Editing a nanobody against a Leptospirillum BFN domain-containing protein

The target is a BFN domain-containing protein from Leptospirillum: MLEFEVREIIFDGMTKSYILILQDLEKEHTLPIWIGPFEAQSISMGRANQPPERPQTHDLFNALLEHLDVKVLSVVISRVEEGTFYAALHLLSKDSEFSIDARPSDAIAVALRAKAPIFVKEEVLDQMPDAPDFRQLLDHPEESDSPES

The starting nanobody, numbered sequentially along the chain: EVQLVESGGGLVQPGGSLRLSCAASGRTDGFSFMGWYRQAPGKGRELVAGIRGDGGRTGYADSVKGRFTISRDNAKNTLYLQMNSLRPEDTAVYYCAFLKPNLSSYGGAYYAYWGQGTLVTVSS

All structures and outcomes here are computed predictions, and none comes from an assay.

The first step is S32Y/F33P in CDR1. Once these edits are in the sequence, predicted affinity is lower. Binder S32 hydrogen-bonds to target D12 and rests against target W34, while binder F33 lies on target P132 and L137. Neither replacement keeps a steady contact. Either loss could matter, and the starting design remains the baseline.

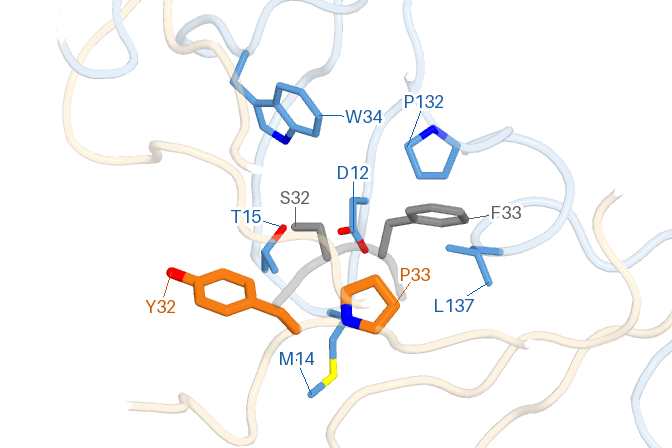
S32Y/F33P near target D12, W34, P132 and L137, with old side chains gray, new ones orange and target residues blue. Throughout, dashed lines are the polar contacts of just the one model drawn; the discussion ignores those that don't recur across predictions.

The binder bearing G59S/G107T is predicted to engage the target less tightly than the baseline does. In CDR2, S59 gains contact with target Q136 and L137. In CDR3, G107 makes backbone hydrogen bonds with target W34 and F85, and T107 keeps only the latter. The threonine meets target T84 and R103, which lose their contacts with binder S105 and Y106, so it probably crowds the loop.

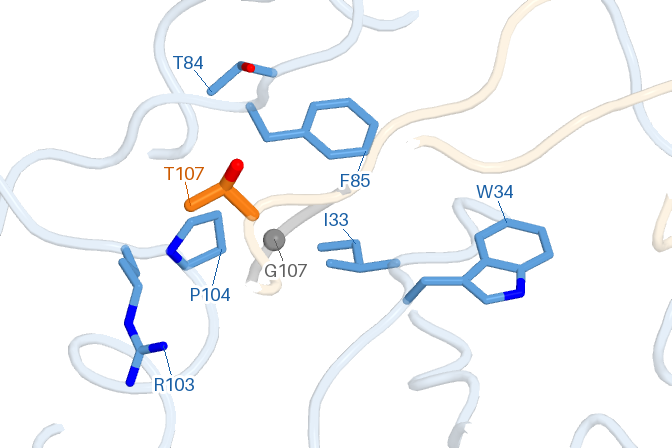
G107T with target W34, T84, F85 and R103.

For the N102F/A109S variant in CDR3, computed affinity declines. Binder N102 hydrogen-bonds to target T84 and the backbone of target G83, which a phenylalanine side chain cannot do. Binder S109 keeps alanine's backbone bond to target G83 and its contact with target F85, but no longer packs against that glycine. The lost hydrogen bonds are a plausible cause, though the serine may contribute.

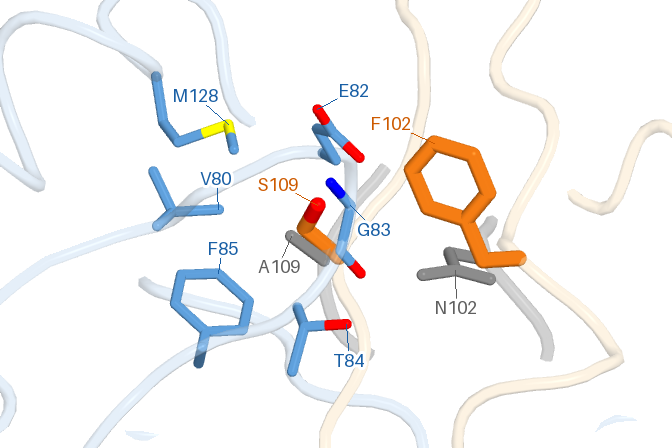
N102F/A109S with target G83, T84, F85 and M128.

The outcome of G50M/T58S in CDR2 is a predicted gain in binding. Binder G50 only grazes target L137, whereas M50 reaches both L137 and P132 of the target. Binder position 58 stays at the fringe with either side chain. Methionine filling a hydrophobic gap is the likely explanation, although it is not tested alone. Both edits enter the baseline.

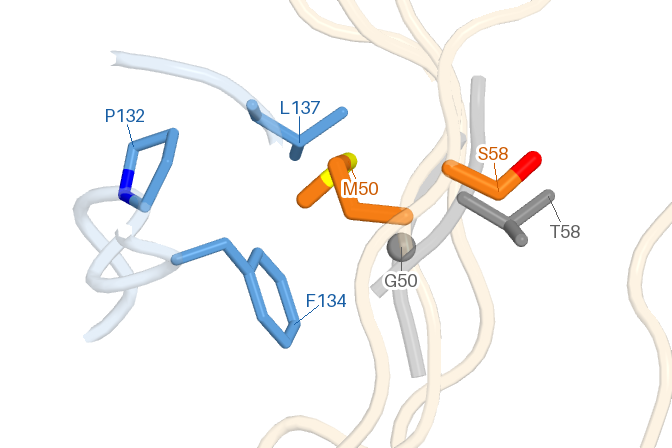
G50M/T58S with target P132, F134 and L137.

The next change is S58T/Y111P, and the modelled hold on the target is far looser. Restoring binder T58 changes little locally. In CDR3, Y111 hydrogen-bonds to the backbone of target E82 and leans on target G83, and proline does neither. Proline also restricts the backbone, which may distort the loop. The baseline keeps S58 and Y111.

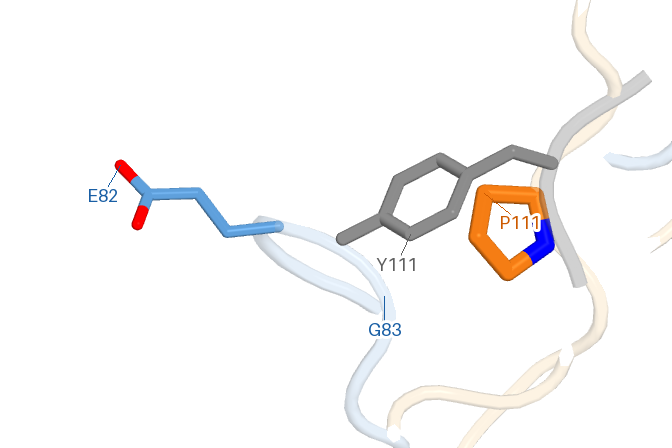
Y111P with target E82 and G83.

With G53D alone in CDR2, expected affinity is lower. The aspartate makes fuller contact with target M14 than glycine does, but binder S32 loses target D12 and W34. A charge set against a nonpolar methionine, near an already acidic part of the target, probably costs more than the contact returns.

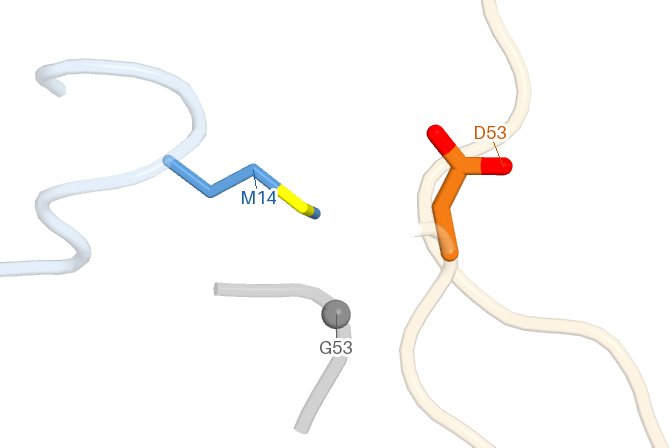
G53D with target M14.

Carrying L103H/G108R in CDR3, the binder is predicted to grip less tightly than the baseline. Binder L103 sits against target T15 and W34, and histidine gives up both. Binder R108 retains the backbone bond to target W34, packs against that residue and adds a hydrogen bond to target S17. Meanwhile, binder S105, Y106 and Y111 lose contacts, suggesting that the loop accommodates these edits poorly.

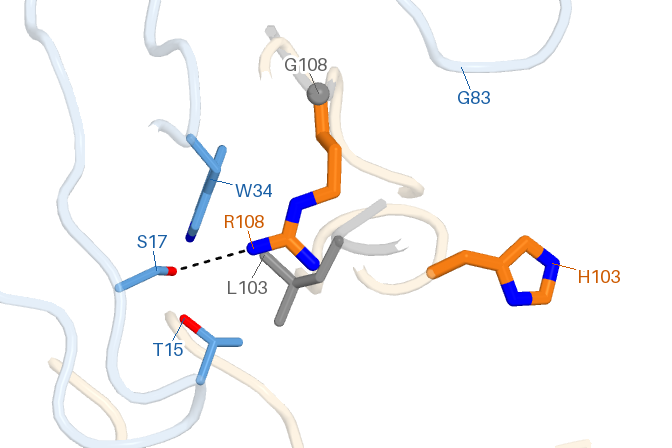
L103H/G108R with target T15, S17 and W34.

For G53M/Y110E, predicted affinity falls sharply. Binder Y110 lies in a largely hydrophobic patch formed by target P32, W34, M128 and A131, hydrogen-bonding to the backbone of the last. Glutamate leaves that patch for target G83, binder M53 finds no stable partner, and the whole nanobody shifts. Trading a well-seated ring for a charge seems the larger problem, but the edits are not separated.

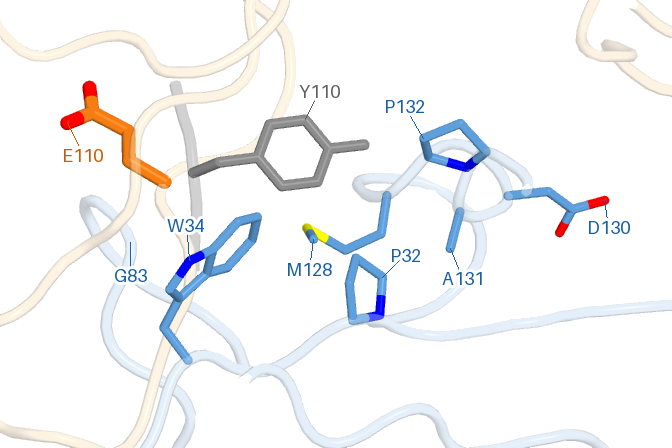
Y110E with target P32, W34, G83, M128 and A131.

The result of R52V in CDR2 is a computed loss of binding. Arginine hydrogen-bonds to the backbone of target F11 and contacts target L137, while valine merely brushes target I10. Nearby, binder D54 loses its bond to target G13. This single edit suggests that the position needs arginine's reach or its polar tip.

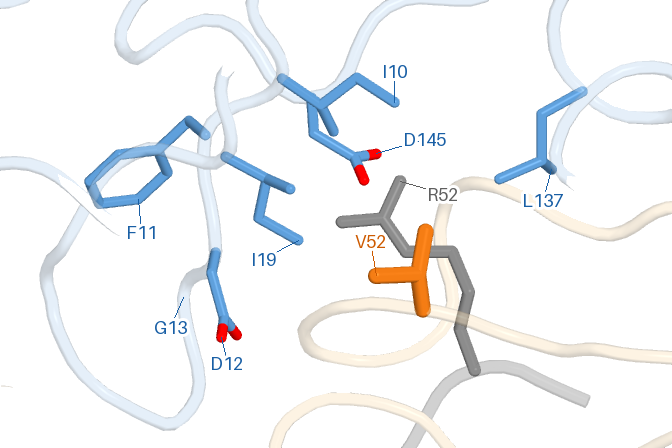
R52V with target I10, F11, G13 and L137.

With G108S/Y110T, the predicted hold is much looser. At binder position 108, the backbone bond switches from target W34 to target F85. Binder T110 still touches target W34 and M128 and forms new hydrogen bonds, but covers less of the patch than tyrosine. Both steps that remove this ring fare very poorly, which points to its importance, although each includes another edit.

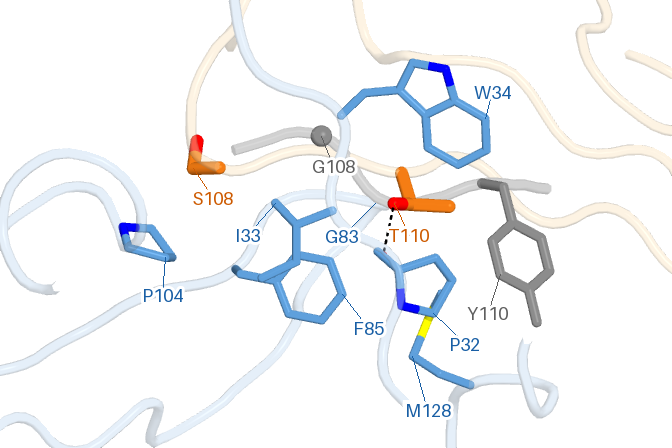
G108S/Y110T with target P32, W34, F85 and M128.

Once M50G/A109N is in place, modelled affinity is far lower. Reverting binder M50 removes its packing against target P132 and most of its contact with target L137. Binder N109 keeps alanine's contacts and adds target V80, but puts a larger, polar group among nonpolar side chains. Binder Y37 and Y111 also lose hydrogen bonds. Both edits may hurt, and the baseline keeps M50 and A109.

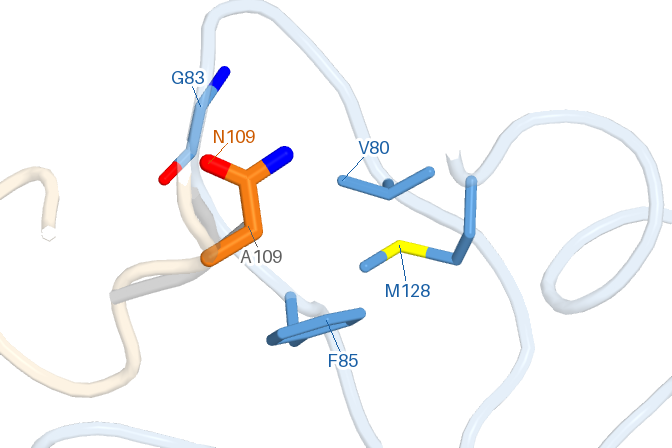
A109N with target V80, G83, F85 and M128.

The binder with G30L in CDR1 is expected to engage less tightly than the baseline. Leucine contacts target M14 and T15, where glycine only skims the methionine, and binder R57 loses touch with target P141. These contacts do not readily explain the decline.

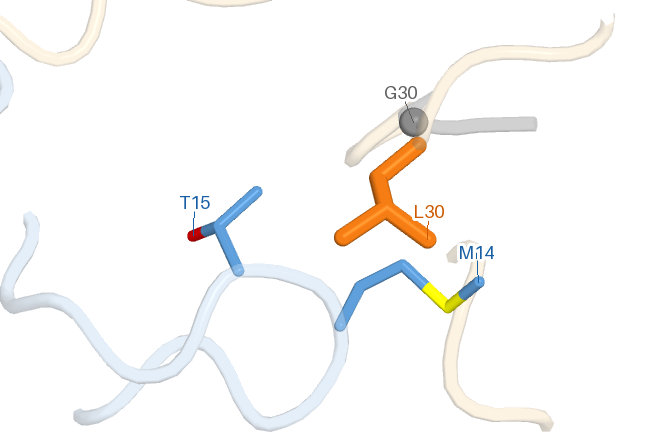
G30L with target M14 and T15.

For the D54S/G59Y variant in CDR2, predicted affinity improves. Binder D54 sits near target D12, a like charge. Serine removes that repulsion and still touches target M14, though the hydrogen bond to target G13 goes. Binder R52 now forms a salt bridge with target D12, while binder S32 loses its contacts. Binder Y59 spreads over target P132, D133, Q136 and L137, a stretch that glycine hardly reaches. Charge relief and added packing could each help, and both edits join the baseline.

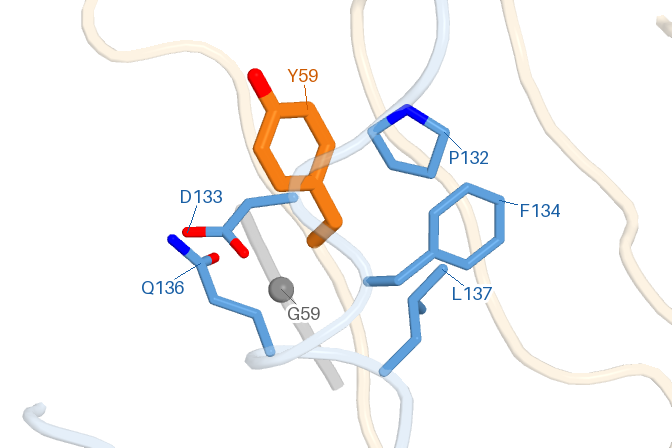
G59Y with target P132, D133, Q136 and L137.

The outcome of S54T/Y111L is no real change in computed binding. Binder T54 touches target M14 as serine does. Binder L111 stays against target G83 but loses tyrosine's hydrogen bond and packing with target E82. That bond thus looks dispensable, hinting that the earlier proline did more than remove it. Neither edit is carried forward.

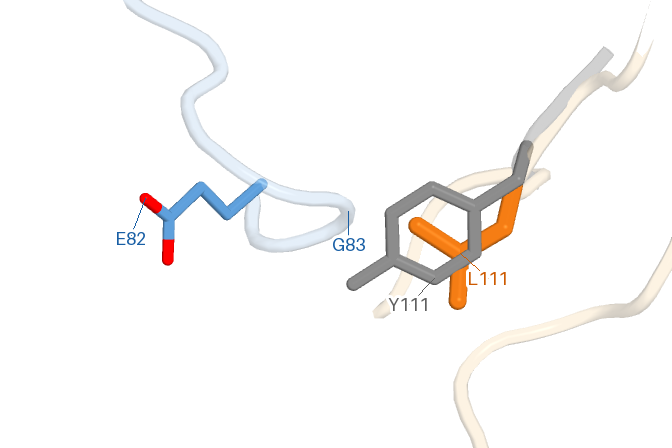
Y111L with target E82 and G83.

The change now is F33P alone, and the predicted hold is tighter. In this baseline, binder F33 contacts target F134 and L137, and proline keeps only the latter. Binder R52 takes up the contact with target F134, and binder F31 gains target M14. The smaller, rigid residue may let its neighbours settle better, and it is kept. The same edit was part of the unfavourable first step, so either S32Y was responsible there or proline depends on the later CDR2 edits.

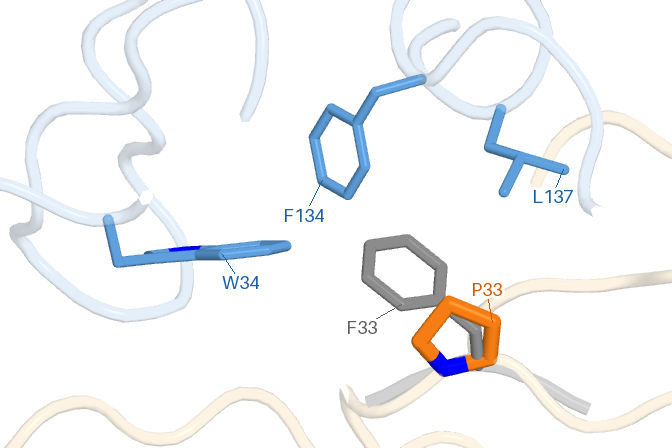
F33P with target W34, F134 and L137.

The best design overall carries F33P/G50M/D54S/T58S/G59Y, has a confidently modelled interface and is predicted to bind far better than the start: EVQLVESGGGLVQPGGSLRLSCAASGRTDGFSPMGWYRQAPGKGRELVAMIRGSGGRSYYADSVKGRFTISRDNAKNTLYLQMNSLRPEDTAVYYCAFLKPNLSSYGGAYYAYWGQGTLVTVSS

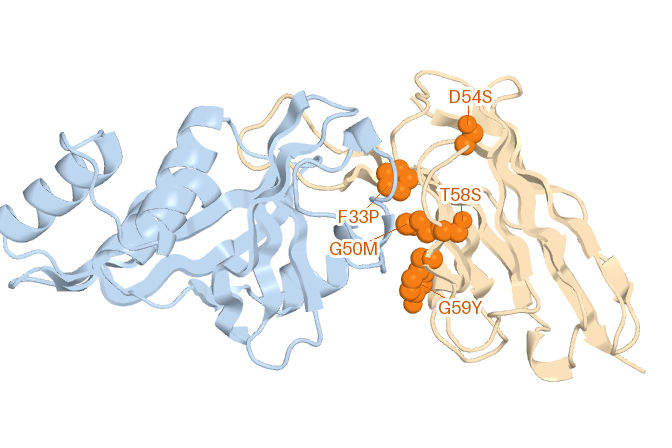
The whole final complex, with the target pale blue, the binder pale orange and side chains that differ from the start as orange spheres.

On this target, the predictions favor keeping CDR3 close to its starting form. Small residues at binder G107, G108 and A109 appear to let the backbone pair with target W34, F85 and G83. Around them, the favored binder has hydrogen-bonding N102, hydrophobic L103 and aromatic Y110, while position 111 seems to accept leucine as well as tyrosine. All the CDR3 evidence comes from paired edits, so these individual roles are inferred.

The predicted gains come from CDR1 and CDR2. They favor substantial hydrophobic or aromatic side chains at binder 50 and 59, facing the target's P132 and L137 surface. Near target D12, they favor arginine at binder 52 and a small neutral residue at 54, and in that setting proline helps at binder 33. They argue against acidic residues at binder 53 and 54, leucine at 30, extra bulk at 107 through 109, losing the ring at 110 and proline at 111.